Binder variants against a Bacillales monooxygenase

An isoleucine stands near the end of a helix in this Bacillales monooxygenase, just ahead of a loop rich in glycine and proline. Lysines and arginines are scattered around it, and a 91-residue minibinder lays its five-stranded sheet across the site.

Target sequence: MFVQMRRTVVKEGFKDKVLERFQPKEGKPSLLEQREGFIGREILVKKTRRGEEEVIVLIRWESEEAWKAWEKSPEHIAGHKKQIAEHGGKPPQPDYIISRDGGGYYVL

Starting binder: GYVVEYDELDGFQLVRAEDEEKGILYVVARIGEKDDDDPVYVFMKFKKVNGEFKYVKDLAQLENPQKFLSEVKKVLSEEAVLSVIRERLKI

Predicted complex (target, then binder):
Amino acid sequence: MFVQMRRTVVKEGFKDKVLERFQPKEGKPSLLEQREGFIGREILVKKTRRGEEEVIVLIRWESEEAWKAWEKSPEHIAGHKKQIAEHGGKPPQPDYIISRDGGGYYVL
Amino acid sequence: GYVVEYDELDGFQLVRAEDEEKGILYVVARIGEKDDDDPVYVFMKFKKVNGEFKYVKDLAQLENPQKFLSEVKKVLSEEAVLSVIRERLKI
């Protein structure tokens, strides 16, 4: 099993902006959710009362190969190119995002 | 010459090279995590229209970094620009 993790830290009050892109259309799975070897997605919201807010997205795959096939897929690459094109040659960088990081993990 | 900038976000890193006189922007992107062994490289052209850069076309999309750099060199031949591309995109 392979897990892709992404952590987004935002200014106080902005975690819902991160969560918006993970709201599926009712009754219709995304292209990601239809991929061979996709197991599931979990969204973790850090327990905090005030200050910076944190969201972690975990995407579970049957294998690293399944994740890589998605990452290299025409659909996924086209999604990234579309975002760059729509933002005048830049990735989207909202001012409420403090940091982003992530990585791939093997499950023992 | 080119005005060169670097940006990164989760899942991609970009070098932008702008020819201000011609109103052309070249985007050279590495799509993948920073420590990904086999990312996808994309080379895109934009043109300034009414003060905004509008997408024109893809110039290259390859997985092989050396073949990708060869395609980039056909358009962006300045060594200073190529040096930034190699360093920032880990080519």
């Amino acid at each position: 099993m392979f897990v892709q993790m992404r952590r987004t830290v935002v200014k106080e009050g902005f975690k819902d902006k991160v969560l918006e892109r993970f709201q599926p259309k009712e009754g219709k799975p995304s292209l990601l959710e239809q991929r061979e070897g996709f197991i599931g997605r979990e969204i973790l919201v850090k327990k905090t009362r005030r200050g910076e807010e944190e969201v972690i997205v975990l995407i579970r795959w049957e294998s690293e190969e399944a994740w890589k096939a998605w990452e290299k897929s025409p659909e996924h690459i086209a999604g990234h190119k579309k975002q760059i094109a729509e933002h005048g040659g830049k990735p989207p960088q909202p001012d409420y995002i403090i940091s982003r990081d992530g990585g791939g993990y093997y499950v023992l | 010459g080119y005005v060169v900038e670097y940006d990164e976000l989760d899942g991609f890193q970009l070098v932008r090279a702008e020819d201000e006189e011609k109103g052309i922007l070249y985007v050279v992107a590495r799509i993948g995590e920073k420590d990904d062994d086999d990312p996808v490289y994309v080379f895109m052209k934009f043109k300034k229209v009414n003060g905004e850069f509008k997408y024109v076309k893809d110039l290259a999309q390859l997985e092989n970094p050396q073949k990708f750099l060869s395609e980039v060199k056909k358009v962006l031949s300045e060594e200073a620009v190529l040096s930034v591309i190699r360093e920032r995109l880990k080519i």

Every structure and outcome here comes from computation, and none has been measured at the bench. Swaps are always in the binder, and the residues they touch are the target's. Each candidate is built on the running best, initially the starting binder, and compared with it.

The first candidate is Asp7Asn/Glu63Ser. Asp7, on the first strand, rests on target Pro91, and loop residue Glu63 forms a salt bridge with target Lys72. When the pair is introduced, the modelled complex is about as tight as before. Asn7 keeps the proline contact, while Ser63 lets go. The Lys72 bridge seems dispensable, or is offset by a new one from binder Glu5 to target Lys90.

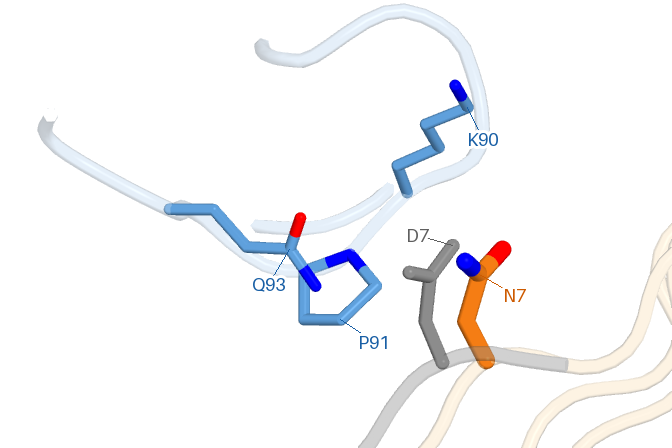
Asp7Asn, with the old side chain in gray, the new one in orange and target Lys90, Pro91 and Gln93 in blue. Throughout, dashed lines are the polar contacts of just the one model drawn; a bond that most other predictions lack is treated as absent in the text.

Next is Asp10Asn/Val42Gly/Phe53His. Loop residue Asp10 lies against target Arg6 and Arg100, while in the sheet Val42 meets Lys81 and Phe53 meets Gly88. These swaps in the binder leave predicted binding essentially as is. Asn10 only grazes the arginines, Gly42 loses contact, and His53 stays on Gly88. None of the original side chains appears essential.

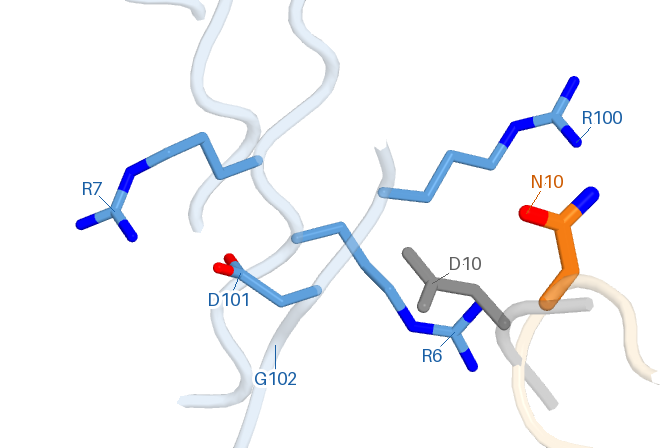
Asp10Asn beside target Arg6 and Arg100.

Phe12Ser/Leu14Ile alters the second strand, where both residues cover target Ile84 and Pro91, and Phe12 also meets His80. In this variant, predicted recognition of the target is poorer than in the running best. Ser12 hydrogen bonds to His80, and Ile14 keeps only Ile84. A polar contact probably cannot repay the loss of buried hydrophobic surface.

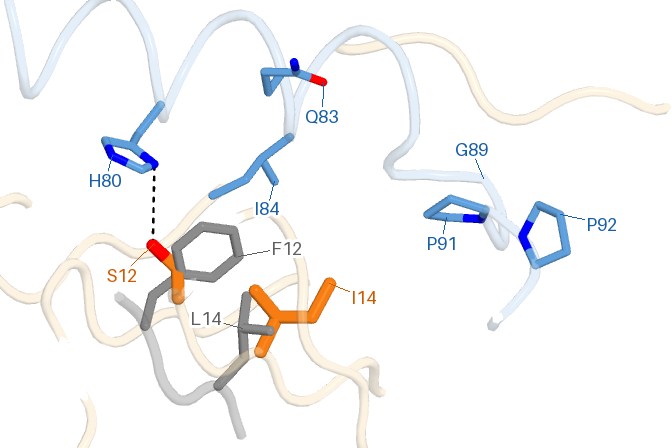
Phe12Ser/Leu14Ile with target His80, Ile84 and Pro91.

In Phe46Tyr/Tyr55Arg, the original Phe46 on the fourth strand spans target Ile84, Ala85, Gly88 and Gly89, and Tyr55 on the fifth touches Ala85. The pair is expected to leave binding about the same. Tyr46 still covers Ala85 and the glycines, adding a hydrogen bond to the Ala85 backbone, while Arg55 turns to Lys81. Keeping a flat ring at 46 likely preserves the fit.

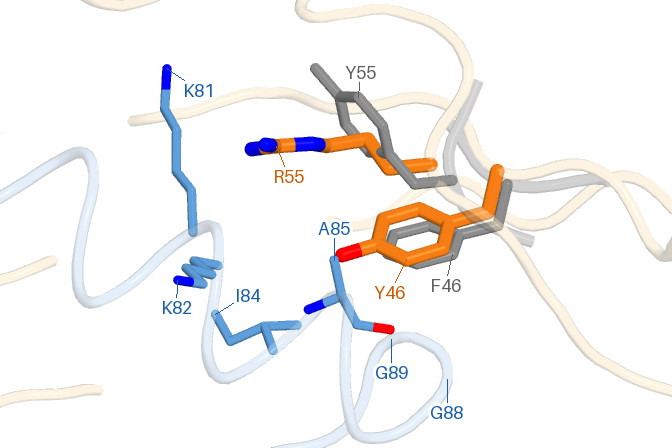
Phe46Tyr/Tyr55Arg near target Lys81, Ala85, Gly88 and Gly89.

Asp10Lys/Asp36Glu/Phe46Arg changes that same ring, the aspartate beside target Arg6, and loop residue Asp36, which pairs with target Lys68. Predicted affinity goes down sharply. Lys10 puts positive charge near Arg6, Glu36 merely brushes Trp67, and Arg46 holds only Ala85. Repulsion and an uncovered glycine loop may both contribute.

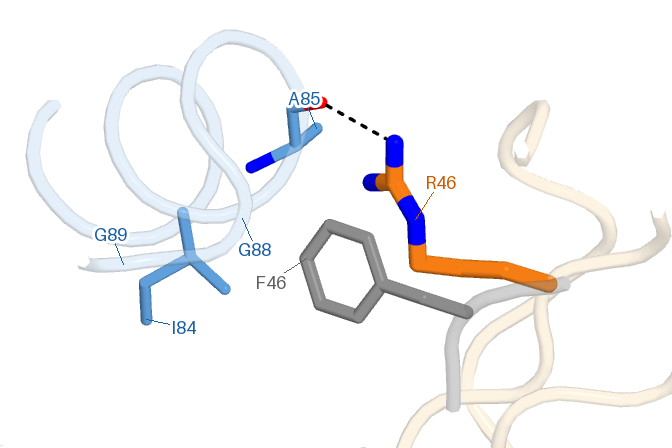
Phe46Arg with target Ile84, Ala85, Gly88 and Gly89.

Asp10Gln/Glu33Gly/Phe46Val revisits positions 10 and 46 and adds Glu33, a loop residue salt-bridged to target Arg6. When these swaps are introduced, the computed complex is weaker. Gln10 still reaches Arg6, but neither Gly33 nor Val46 keeps a lasting contact. The lost charge pair and the lost ring are both plausible causes.

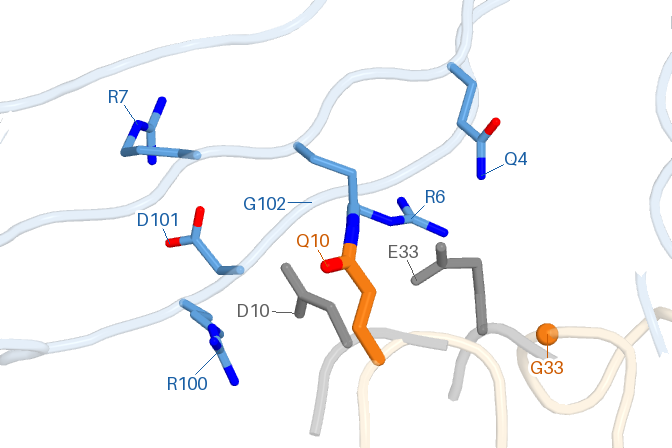
Asp10Gln/Glu33Gly near target Gln4, Arg6 and Arg100.

Arg16Trp/Val27Tyr/Tyr55Trp places large aromatics across the sheet, where Arg16 sits against the like-charged target Lys90, Val27 against Gly89 and Tyr55 against Ala85. This set of swaps greatly weakens modelled binding. Trp16 lies on Lys90 and Pro91, Tyr27 reaches His80 and Ile84, and Trp55 skims Lys81. The binder shifts, and its Phe12 leaves target Ile84, suggesting that the added bulk unseats the sheet.

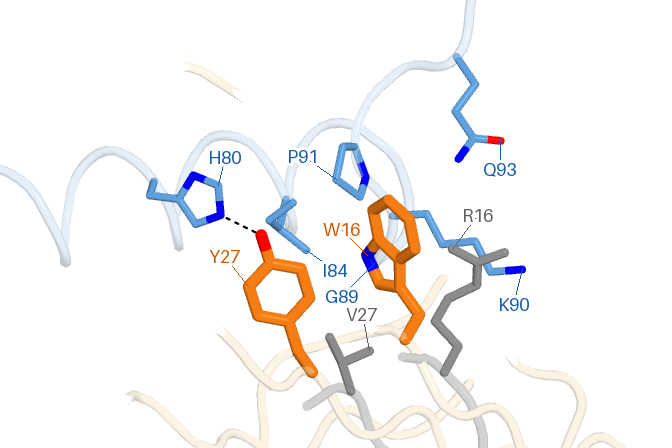
Arg16Trp/Val27Tyr with target His80, Ile84, Lys90 and Pro91.

Asp10Asn/Phe46Ile again changes the residues facing the target's arginines and its glycine loop. In this variant, computed recognition falls below that of the running best. Asn10 makes only glancing contacts, and Ile46 retains just Ala85. Since Asn10 is tolerated in an earlier candidate, suspicion falls on Ile46: a branched side chain, although hydrophobic, probably cannot lie along glycine backbone as a ring does.

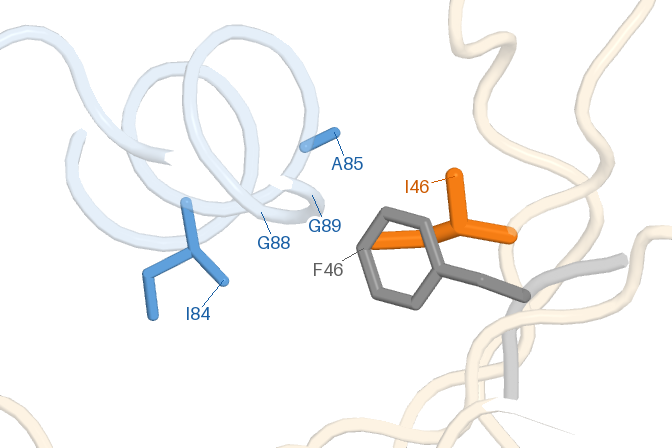
Phe46Ile beside target Ile84, Ala85, Gly88 and Gly89.

Asp7Glu/Asp38Arg/Asp58Ser replaces three acids. Asp7 touches target Pro91, loop residue Asp38 bridges Lys68 and Lys72, and Asp58 on the fifth strand pairs with Lys81. The swaps are expected to make little difference to binding. Glu7 gains a hydrogen bond to Gln93, Ser58 makes one to Lys81, and Arg38 bonds to Lys72 through backbone despite their like charges. Exposed salt bridges often yield little because water competes for them, which may apply here.

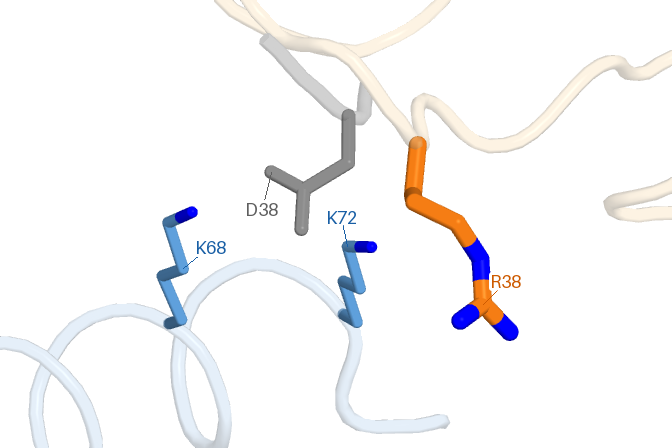
Asp38Arg with target Lys68 and Lys72.

Asp10Pro/Arg16Ala changes the loop residue on target Arg6 and Arg100 and the second-strand arginine next to target Lys90. Predicted affinity goes up, and this candidate becomes the running best. Pro10 keeps both arginine contacts and adds Asp101, while Ala16 only grazes Gly89. Proline may stiffen the loop, and removing the arginine may relieve repulsion, but the two effects cannot be separated.

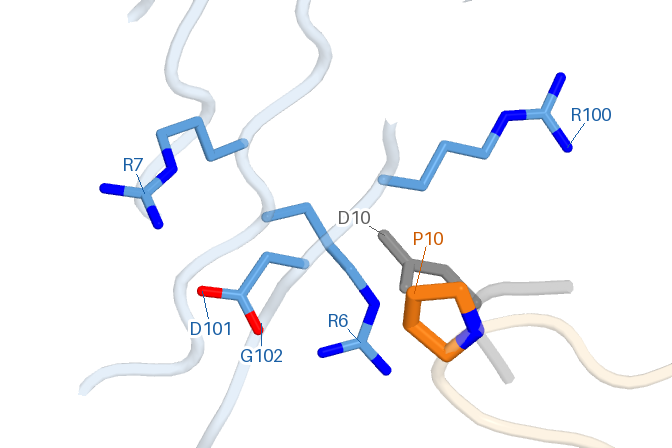
Asp10Pro near target Arg6, Arg100 and Asp101.

With both swaps carried forward, the next candidate is Leu25Tyr/Val40Lys/Phe53Glu, all in the sheet. Leu25 skims target Gly88 and Gly89, Val40 rests on Lys72 and Ile77, and Phe53 covers Gly88. When these are introduced, the predicted complex is far weaker. The binder has no reliable placement, so its contacts cannot explain the result. A lysine facing target Lys72 and Ile77 is one conceivable problem.

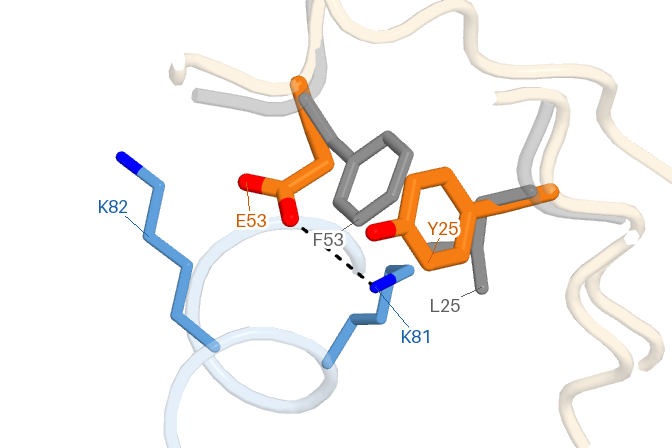
Phe53Glu/Leu25Tyr with target Lys81 and Lys82, the earlier binder superimposed on the new pose.

Leu25Ala/Glu63Lys trims the leucine near the target's glycines and reverses the charge facing target Lys72. This pair in the binder weakens predicted binding. Neither new residue holds the target, and binder Asp36 trades target Lys68 for Lys72 as binder Asp38 loses its Lys72 bridge. Serine is tolerated at 63, so the added positive charge or the shorter residue at 25 is a likelier cause than simply losing the glutamate.

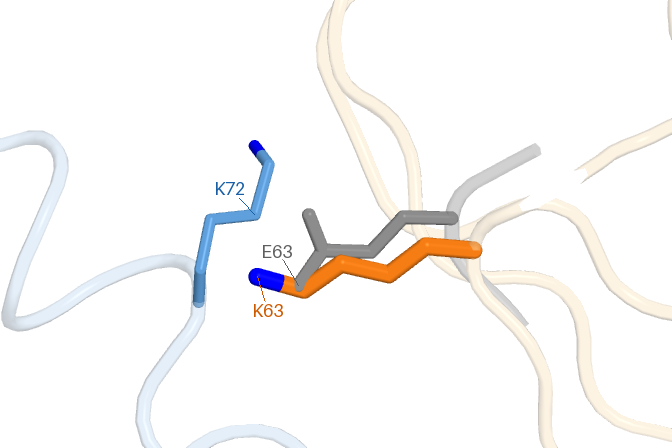
Glu63Lys beside target Lys72.

In Ala16Ser/Asp36Asn/Phe53Thr, the outgoing Ala16 brushes target Gly89, Asp36 pairs with Lys68, and Phe53 lies on Gly88. Modelled recognition is improved over the running best, and all three swaps are carried forward. Asn36 settles on target Trp67 and hydrogen bonds to Glu71, Ser16 grazes Lys90, and Thr53 keeps Gly88. Binder Glu8 and Leu9 also engage target Gln93. A neutral amide plausibly suits Glu71 better than an acid does, though no swap is isolated.

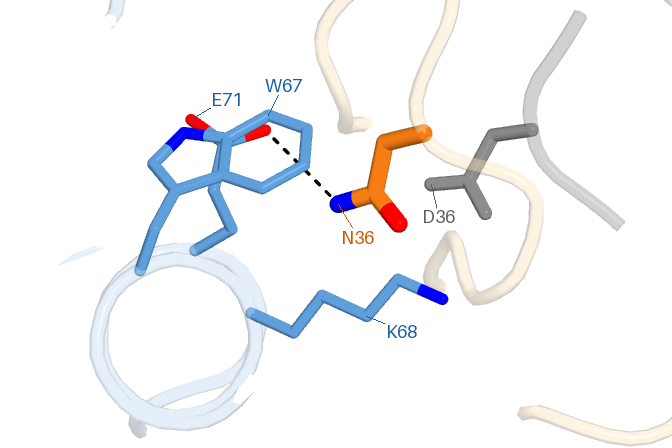
Asp36Asn with target Trp67, Lys68 and Glu71.

Asp7Phe/Thr53Phe replaces Asp7, now without a steady partner, and restores the ring where Thr53 meets target Gly88. It is expected to leave binding much as it is. Phe7 spreads over Lys90, Pro91 and Gln93, but binder Glu8 and Leu9 lose Gln93, so gains and losses may cancel. Phe53 touches Gly88 just as threonine does, suggesting a permissive position.

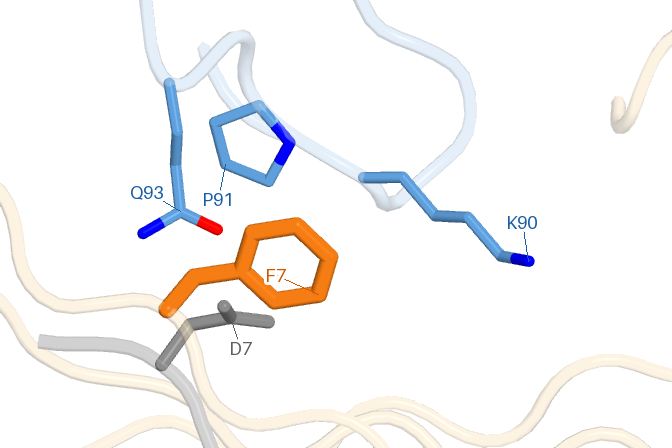
Asp7Phe near target Lys90, Pro91 and Gln93.

Leu9Val/Pro10Arg/Asp37Pro follows. Leu9 on the first strand touches target Pro91 and Gln93, Pro10 rests on Arg100, and loop residue Asp37 pairs with Lys68. Predicted affinity goes down. Val9 keeps only Pro91, Pro37 hardly reaches Lys68, and Arg10 crowds target Arg6. Repulsion at 10 would agree with the earlier lysine variant, although both come with other swaps.

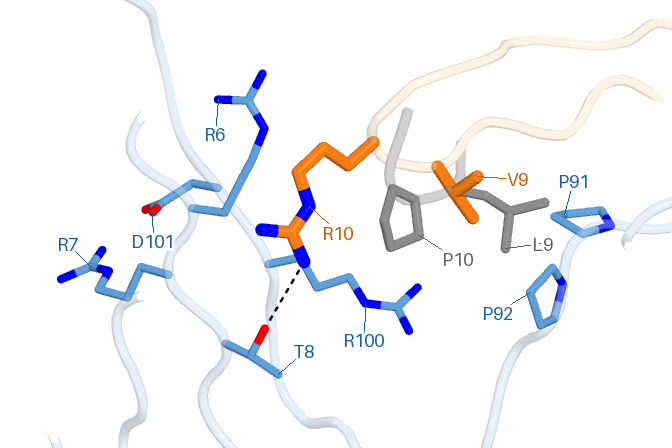
Pro10Arg/Leu9Val with target Arg6, Pro91 and Arg100.

Val27Asn/Met44Tyr changes neighbouring strands, where Val27 meets target Gly89 and Met44 meets Ile84. When the pair is introduced, the modelled complex is weaker. Asn27 hydrogen bonds to the Gly89 backbone, Tyr44 lies on Lys81 instead of Ile84, and the binder's first strand loses target Gln93. Flexible methionine may fit against the isoleucine in a way that a rigid ring cannot.

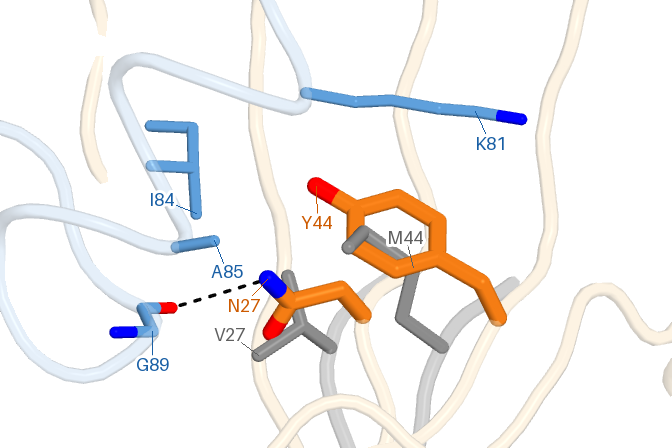
Met44Tyr/Val27Asn near target Lys81, Ile84 and Gly89.

Glu5Tyr/Leu25Phe/Met44Tyr combines the same methionine swap with changes at Glu5, salt-bridged from the first strand to target Lys90, and Leu25, now against Gly89 and Lys90. These aromatic swaps greatly weaken computed binding. Tyr5 lies on Lys90 and Pro91, Phe25 keeps only Lys90, and Tyr44 again misses Ile84. Losing the charge pair and crowding the target loop may compound a cost at 44.

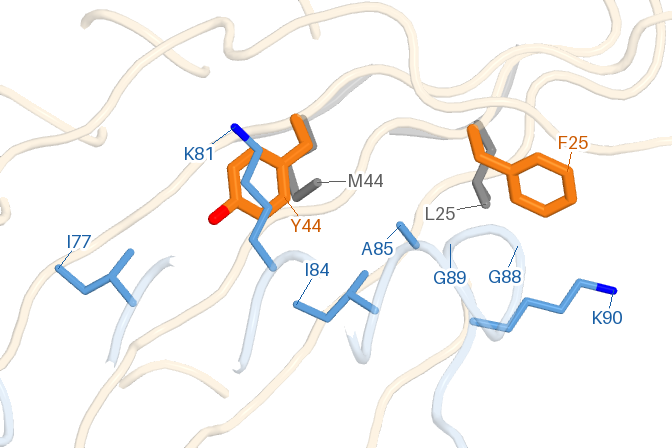
Leu25Phe/Met44Tyr with target Lys81, Ile84, Gly89 and Lys90.

Glu5Ala/Phe46Gly removes the acid paired with target Lys90 and the ring over Ile84, Ala85 and the glycines. In this variant, predicted recognition is poorer than in the running best. Neither small residue holds the target, and binder Leu25 loses Lys90. The result fits a preference for an aromatic at 46, though the missing salt bridge may share the blame.

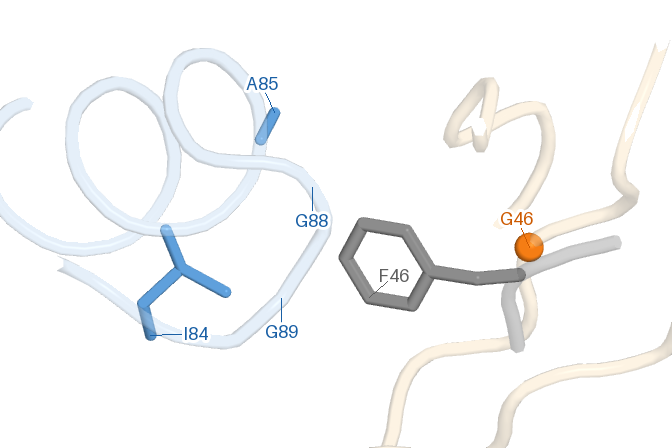
Phe46Gly beside target Ile84, Ala85, Gly88 and Gly89.

Phe12Ser/Leu14Ala shrinks the pair covering target Ile84 and Pro91, with Phe12 also on His80 and Gln83. It is expected to weaken binding. Ser12 only brushes His80, and Ala14 has no lasting contact. As with the earlier swaps here, uncovering the hydrophobic patch is the likely reason.

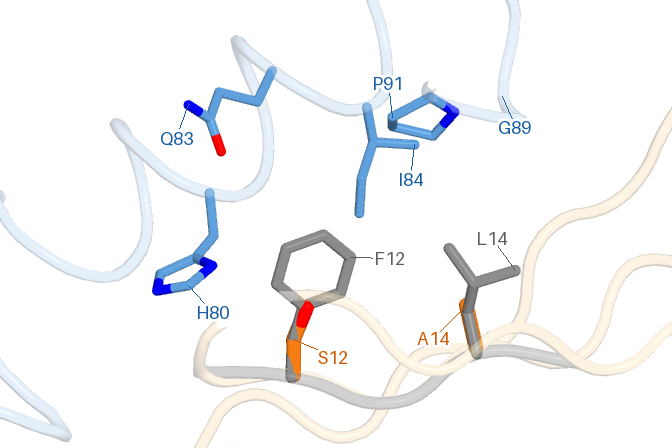
Phe12Ser/Leu14Ala with target His80, Gln83, Ile84 and Pro91.

The overall best carries Asp10Pro/Arg16Ser/Asp36Asn/Phe53Thr. It is predicted to bind far better than the start, and its interface is modelled with confidence.

Final binder: GYVVEYDELPGFQLVSAEDEEKGILYVVARIGEKDNDDPVYVFMKFKKVNGETKYVKDLAQLENPQKFLSEVKKVLSEEAVLSVIRERLKI

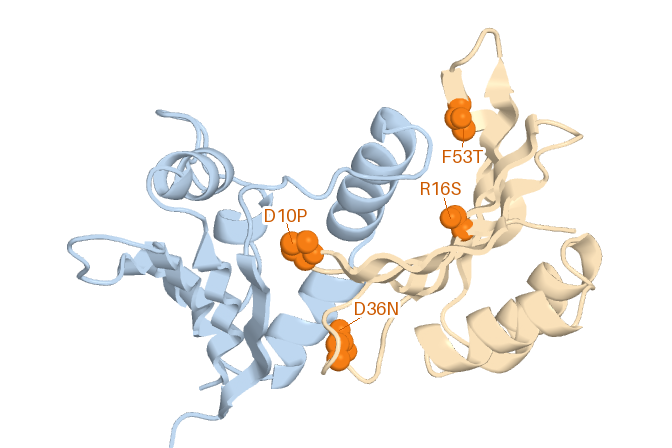
The whole final complex, with the target in pale blue, the binder in pale orange and the side chains that differ from the start as orange spheres.

The predictions favor a sheet with a close-fitting hydrophobic face. Binder Phe12 and Leu14 cover target Ile84 and Pro91, Met44 adds to the cover on Ile84, and Val27 rests on Gly89. Binder position 46 does best with phenylalanine or tyrosine over the end of the helix and the glycine loop. Around this core, the favored binder has proline at 10, a small neutral residue at 16, asparagine at 36 near target Trp67 and Glu71, and glutamates at 5 and 33 for target Lys90 and Arg6. Binder positions 7, 38, 42, 53 and 58 look more forgiving.

The predictions disfavor positive charge at binder position 10, shrinking 12 and 14, losing the ring at 46, and loading the sheet with extra aromatics at 25, 27 or 44. New hydrogen bonds do not appear to make up for lost packing around target Ile84. Because every candidate combines swaps, each preference for a single position remains an inference.